The starting design is a 73-residue helical minibinder that sits against a largely loop-built surface of its target, a VOC domain-containing protein from Rhodospirillales.

Target sequence: MMRIGFLPSDFNPMILMLGEAEDCRALGGVLRQFARDGRDVALRDLGFCRAAGVDMVLTAAPGPAGVHPSGDHRFIWRVPPDLAAQFADRLDDLAEPGRVAGSEALDCDTADGIAVKVSRGEYTDDFLRAD

Starting design: MRRERLLELLREFRRNPSPDALQKILEASGMKVSKRAVKKFEKILRSDNRKAIERARKEVIKAVIIHAPSLFQ

The binder surrounds target Phe11 with Leu22, Leu26, Val33, Ala37, Phe41, Val60 and Ala63. Its Arg36 forms a salt bridge with target Asp112. Binder residues 65 to 69, where helix 4 runs into a loop, meet a patch that includes target Lys117, Tyr123 and Phe127. All structures and binding effects described here are computed, and none has been measured.

What does H67N/P69E do to the starting design?

Result: It ranks far worse. Binder His67, in helix 4, had a backbone hydrogen bond to target Lys117, while Pro69 in the following loop lay against target Glu122, Tyr123 and Phe127. The variant has no reliable predicted pose. A glutamate near Glu122 could be repelled, but the two mutations cannot be judged separately here.

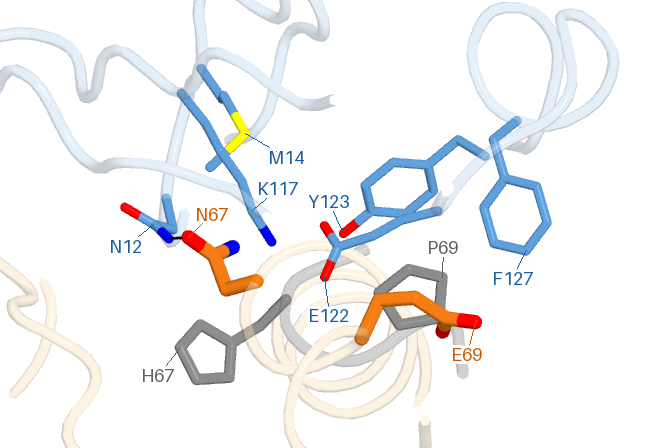
H67N/P69E near target Lys117, Glu122, Tyr123 and Phe127, with old side chains gray, new ones orange and target residues blue. Dashes in these pictures mark polar contacts in a single prediction; the text counts only contacts that most of the models share.

How does A37N/H67N compare with the starting design?

Result: This variant ranks better and becomes the best design so far. In binder helix 3, Asn37 keeps alanine's packing against target Phe11 and adds a hydrogen bond to that residue's backbone. Asn67 preserves the backbone bond to target Lys117. Binder residues 34 to 36 gain contacts with target Ala111 and Asp112, although Ala63 leaves target Phe11 and Ile66 leaves target Met14. An amide suits exposed loop backbone, which may explain the gain. Evidently Asn67 can be accommodated, which casts suspicion on Glu69 in the previous variant.

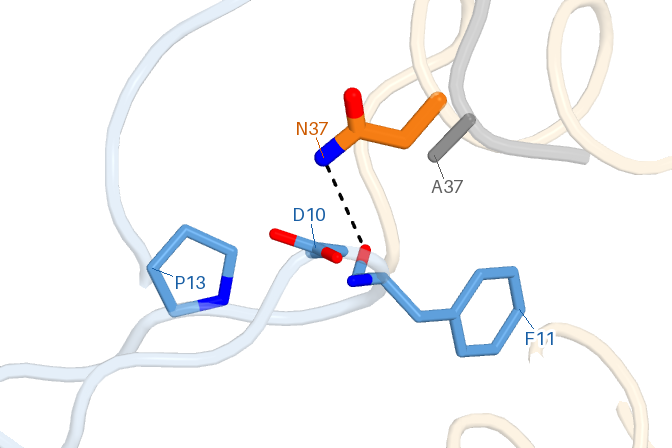
A37N beside target Asp10, Phe11 and Pro13.

What happens when V60G/I66V is added?

Result: The pair is predicted to be very damaging, and no dependable pose emerges. Both positions lie in binder helix 4, where Val60 touched target Phe11 and the Ile66 backbone bonded to target Tyr123. Glycine removes a hydrophobic side chain and tends to destabilize helices, though the smaller residue at 66 may also contribute.

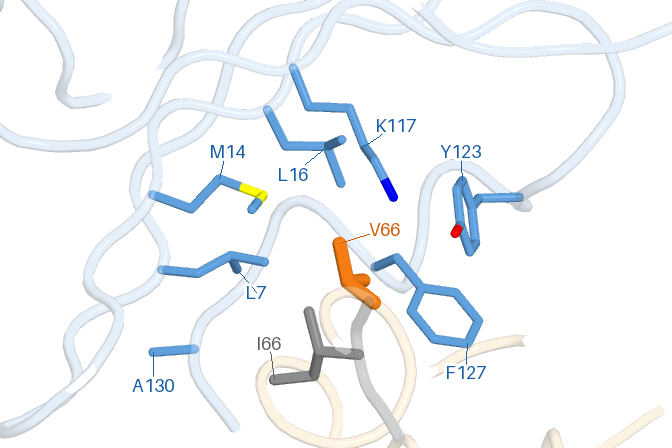
I66V among target Leu7, Met14, Tyr123 and Phe127.

How does S34P/L71V fare?

Result: It is predicted to be helpful and is carried forward. In the binder loop before helix 3, Ser34 touched target Asp112, and Pro34 reaches target Pro13 as well. The backbone of binder Arg36 trades its bond with target Ala111 for one with Asp112, and Ala63 returns to target Phe11. Position 71, in the tail, makes no lasting target contact either way. Proline may hold the loop in a fitting shape, but its effect is not isolated.

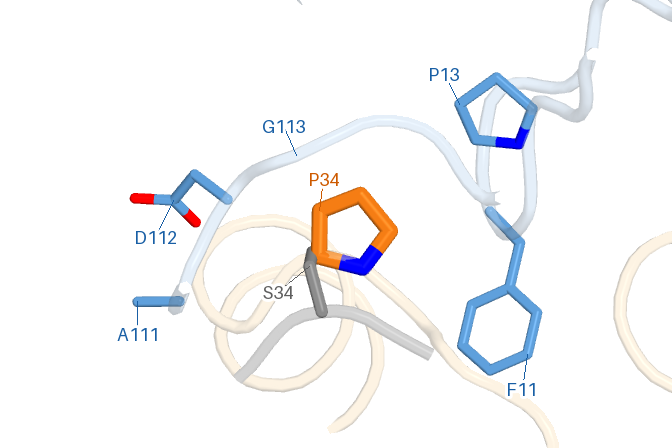
S34P near target Pro13 and Asp112.

What follows from V33D/P34E in that same loop?

Result: The variant ranks much worse, and the prediction cannot place it with confidence. Binder Val33 had rested on target Phe11 and Asn12, and Pro34 on target Pro13 and Asp112. Carboxylates are probably a poor match for a site that combines nonpolar rings with an acid of its own.

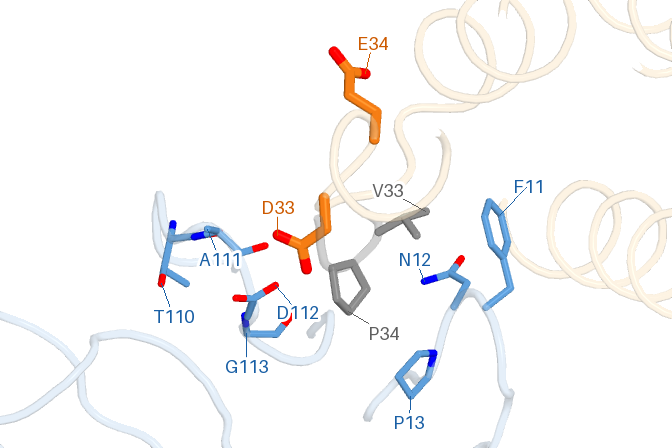
V33D/P34E laid onto the earlier design's pose, near target Phe11, Asn12, Pro13 and Asp112.

What is the effect of K35R/F41K, both in binder helix 3?

Result: These mutations are predicted to be strongly harmful. Lys35 lay against target Ala111 and used its backbone to bond to Ala111 and Asp112, whereas Arg35 only grazes Asp112. Lys41 still touches target Phe11 but loses phenylalanine's contact with target Asp10, and binder Leu22 comes away from Phe11. A charge in place of an aromatic ring may disrupt the pocket, though either mutation could be responsible.

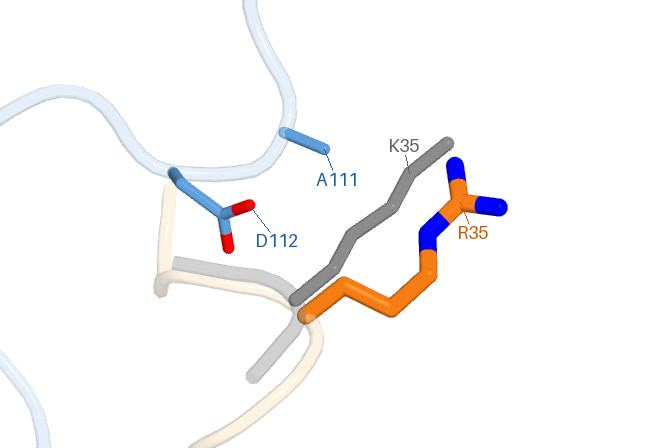
K35R beside target Ala111 and Asp112.

Where does N37A/I66V rank?

Result: It ranks far worse than the best design so far. Binder Ala37 still touches target Phe11 but cannot make asparagine's hydrogen bonds to the backbone of Asp10 and Phe11. Val66 keeps the backbone bond to target Tyr123 and adds packing on target Leu7 and Met14. Meanwhile, binder Pro34 loses its contacts and Lys32 leaves target Asp107. The new packing apparently cannot make up for the loosened loop and the missing amide.

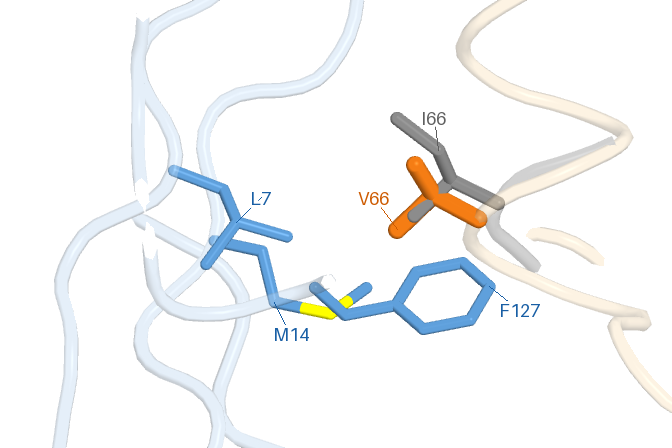
I66V with target Leu7, Met14 and Phe127.

What do the binder mutations L10V/K39E bring?

Result: They are predicted to be advantageous, and both are kept. Neither position 10 in helix 1 nor position 39 in helix 3 touches the target consistently, before or after. The only interface change is that binder Ala63 slips off target Phe11, so the contacts do not explain the gain.

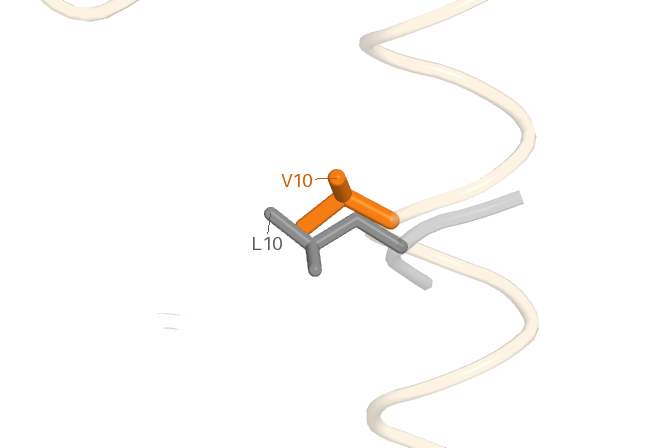
L10V, with no target residue close enough to be drawn.

How does the design respond to K35R/E42M?

Result: It ranks far worse, with no trustworthy pose. Binder Lys35 had engaged target Ala111 and Asp112, while Glu42, further along helix 3, had no regular contact with the target. Arg35 has now appeared in two poor variants, each with a second mutation, so the cause remains open.

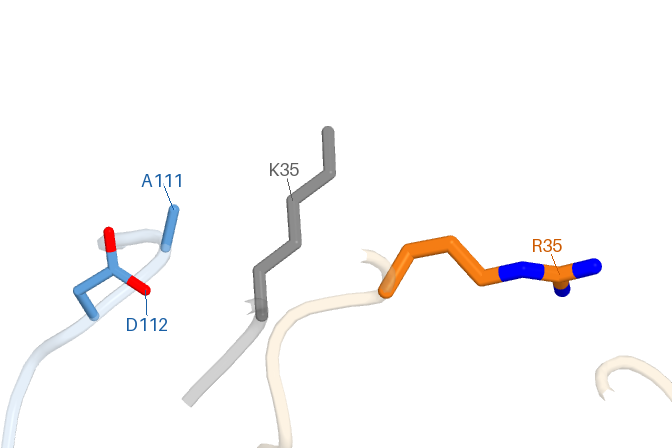
K35R laid onto the earlier design's pose, beside target Ala111 and Asp112.

What comes of N37Q/I66V?

Result: A large drop makes this pair damaging in the prediction. Binder Gln37 keeps the hydrogen bond to the backbone of target Asp10 but loses the one to Phe11, perhaps because its amide sits a carbon further out. Val66 again packs against target Leu7 and Met14, while binder Lys32 loses target Asn12 and Asp107. Every variant containing Val66 has ranked far worse, so the glutamine cannot take all the blame.

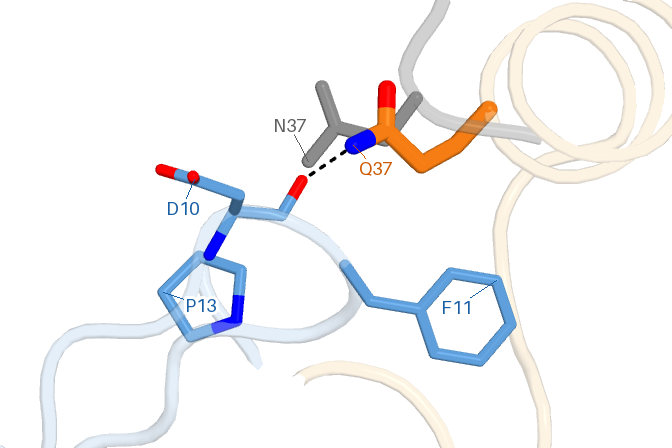
N37Q near target Asp10, Phe11 and Pro13.

How does K32R/I66M compare?

Result: This variant ranks worse. In the binder loop, Arg32 stays against target Asp107 but lacks the backbone bond that Lys32 made to target Asn12. Met66 keeps the bond to target Tyr123 and reaches target Leu7 and Phe127. Binder Pro34, Lys35 and Asn67 lose their links to target Pro13, Asp112 and Asn12, respectively. Extra packing at 66 again comes with losses around the loop, which suggests that the binder shifts slightly.

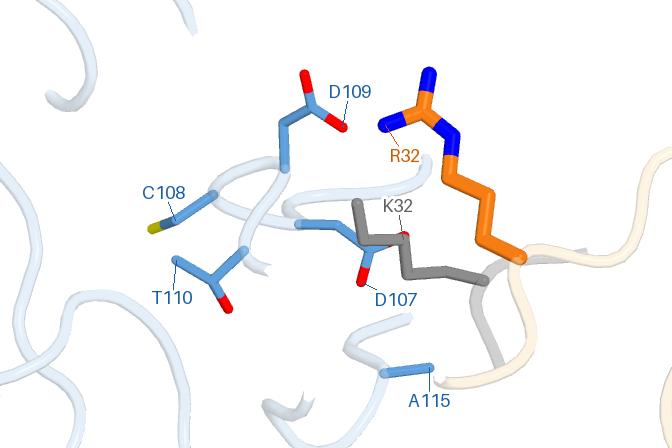
K32R near target Asp107, Thr110 and Ala115.

What does K35R/A68F do?

Result: It ranks better and takes over as the best design so far. Binder Arg35 reproduces lysine's contacts with target Ala111 and Asp112, including the backbone bonds, which either side chain can support. Position 68, in the loop after helix 4, has no persistent target contact as alanine or phenylalanine. Binder Lys32 gains packing against target Thr110 and Ala115, but the source of the improvement is unclear. Arg35 can clearly be accommodated, so its earlier partners, Lys41 and Met42, become the likelier causes of those poor rankings.

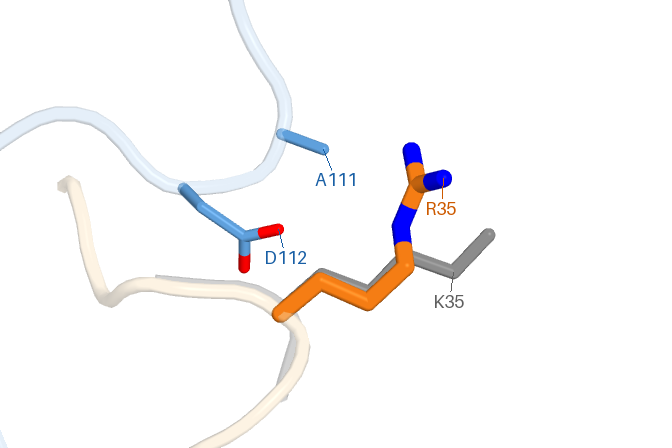
K35R next to target Ala111 and Asp112.

What happens with P34S/R35K, which restores two starting residues?

Result: The reversion is predicted to be harmful. Binder Ser34 touches target Asp112 but no longer Pro13. Lys35 retains only the backbone bond to target Ala111, and binder Arg36 loses its backbone bond to Asp112. Binder Glu59 also comes close to the like-charged target Asp10. Since Lys35 made its full set of contacts alongside Pro34, losing the proline is the more plausible cause.

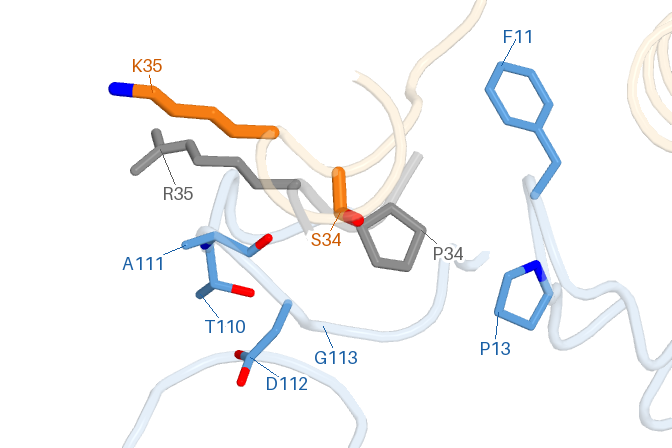
P34S/R35K near target Pro13, Ala111 and Asp112.

How does P34R/F41L rank?

Result: It ranks much worse. Binder Arg34 hydrogen-bonds to the backbone of target Ala111 and Asp112 but gives up target Pro13. Leu41 touches target Phe11 without reaching Asp10. Binder Leu22 leaves Phe11, and Lys32 leaves target Asn12 and Asp107. The added hydrogen bonds seem not to compensate for removing the rigid proline and the broad aromatic ring together.

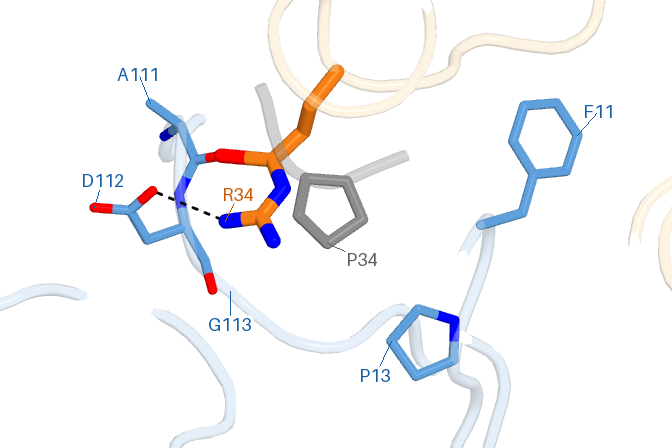
P34R near target Pro13, Ala111 and Asp112.

What is the outcome of K32D/P34I?

Result: The prediction marks it as severely damaging. Binder Lys32 had engaged target Asn12, Asp107, Thr110 and Ala115. Asp32 loses those interactions and puts a negative charge near Asp107. Ile34 touches target Ala111, Asp112 and Gly113 but not Pro13, and binder Arg35 and Arg36 lose their backbone bonds to Asp112. Charge repulsion and a reshaped loop probably both contribute.

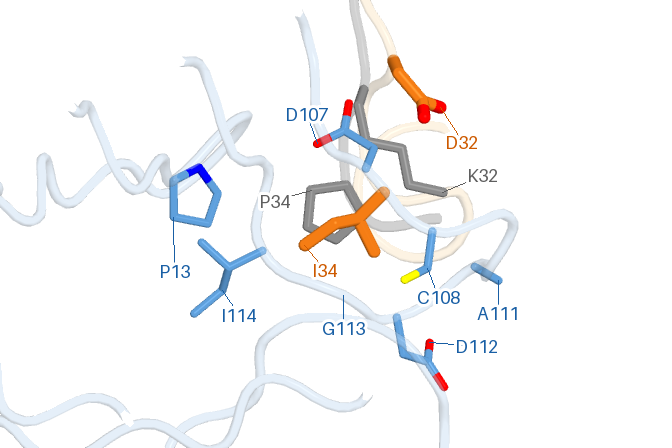
K32D/P34I near target Pro13, Asp107, Ala111 and Asp112.

What does K32R/F41Y change?

Result: The pair is predicted to be tolerated, ranking about the same, and is not carried forward. This time binder Arg32 keeps the backbone bond to target Asn12. It still touches target Asp107 and bonds to the backbone of Cys108 and Thr110, though it no longer packs on Thr110 or Ala115. Tyr41 preserves the ring's contacts with target Asp10 and Phe11 and adds a hydrogen bond to Asp10, with which binder Lys40 now forms a salt bridge. Conserving the positive charge and the aromatic ring seems sufficient, and the added polar contacts bring no net gain.

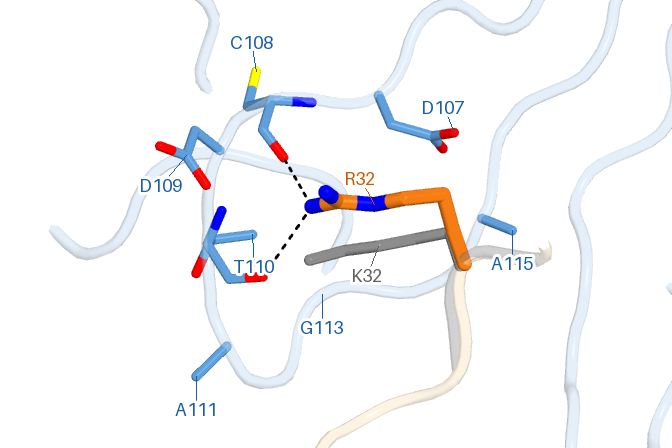
K32R among target Asp107, Cys108, Thr110 and Ala115.

How does F41L/A63V fare?

Result: It ranks far worse. In binder helix 4, Ala63 only brushed target Phe11 and Asn12, and Val63 packs against both. Leu41, however, again misses target Asp10, and binder Lys32 loses its links to target Asn12, Asp107 and Thr110. Both Leu41 variants rank poorly, which points toward the missing ring, although valine could also crowd the pocket.

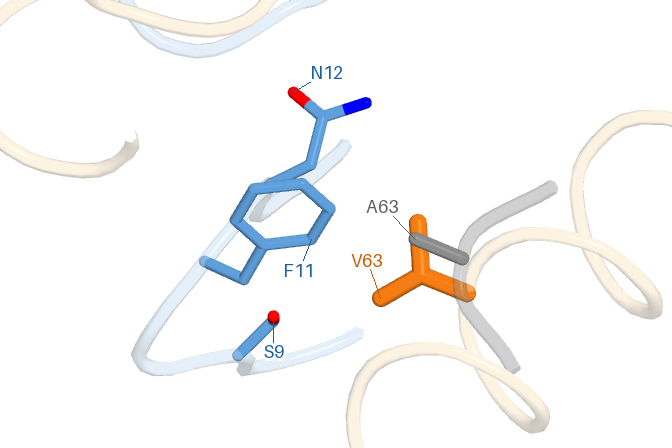
A63V beside target Ser9, Phe11 and Asn12.

What is the effect of N37A/F41H?

Result: These mutations are predicted to be harmful. Binder Ala37 again forfeits the hydrogen bonds to the backbone of target Asp10 and Phe11, while His41 keeps contact with both residues. Binder Lys32 pulls away from target Thr110 and Ala115. The drop is milder than with leucine or lysine at 41, consistent with a preference for a flat ring, though the accompanying mutations differ.

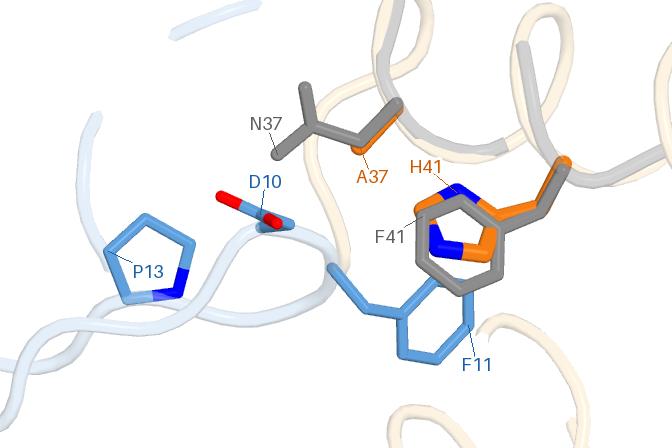
N37A/F41H beside target Asp10, Phe11 and Pro13.

Where does F41K/V60L place the design?

Result: The variant ranks far worse, and its pose is too uncertain to interpret. Binder Phe41 and Val60 both lined the pocket for target Phe11. Lysine would bring a charge into that nonpolar space, and leucine may overfill it. Their shares of the loss cannot be separated.

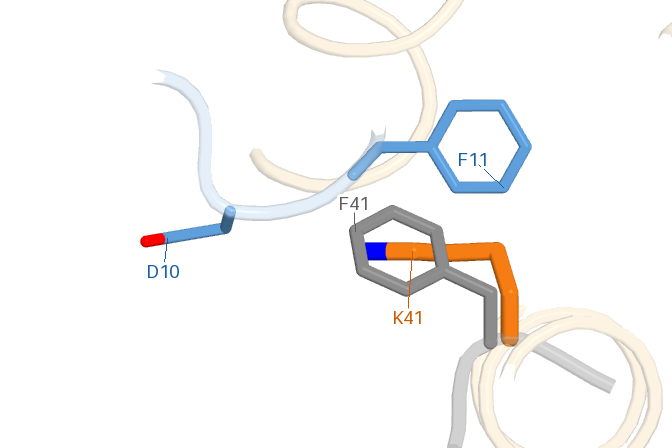
F41K laid onto the earlier design's pose, near target Asp10 and Phe11.

The best design overall carries L10V/S34P/K35R/A37N/K39E/H67N/A68F/L71V. It ranks far better than the starting design, and its interface is predicted with confidence.

Final design: MRRERLLELVREFRRNPSPDALQKILEASGMKVPRRNVEKFEKILRSDNRKAIERARKEVIKAVIINFPSVFQ

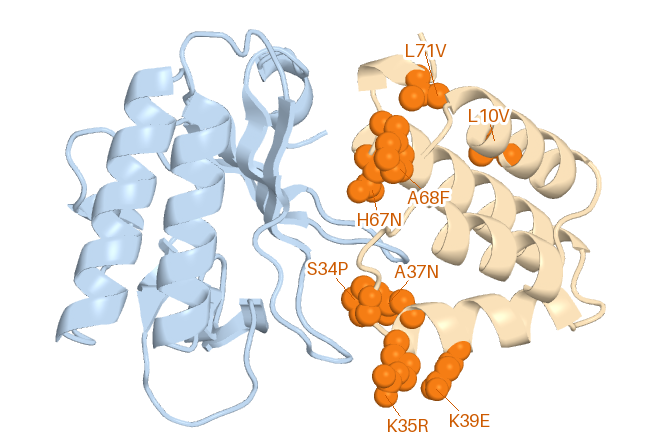
The final complex, with the target pale blue, the binder pale orange and side chains that differ from the start as orange spheres.

For this target, the predictions favor a nonpolar pocket around its Phe11, built from binder Leu22, Leu26, Val33, Phe41 and Val60. Position 41 does best with phenylalanine or tyrosine, which reach target Asp10 as well. At the rim, Asn37 is favored, with a short amide that bonds to the backbone of target Asp10 and Phe11.

They also favor a close fit between binder residues 32 to 36 and the acidic stretch from target Asp107 to Asp112. That means lysine or arginine at 32 and 35, proline at 34 against target Pro13, and Arg36 paired with target Asp112. At the other patch, binder Ile66 and Asn67 supply backbone bonds to target Tyr123 and Lys117, Asn67 also bonds to target Asn12, and Pro69 rests on target Glu122 and Tyr123.

The predictions disfavor variants with acids at binder positions 32 to 34 or 69, lysine or leucine at 41, or replacements for Asn37, Val60 or Ile66. Because the mutations came in pairs, these preferences are inferences, firmest where a pattern repeats. Throughout, an added local contact counts for little when the binder's loop loses its hold on the target.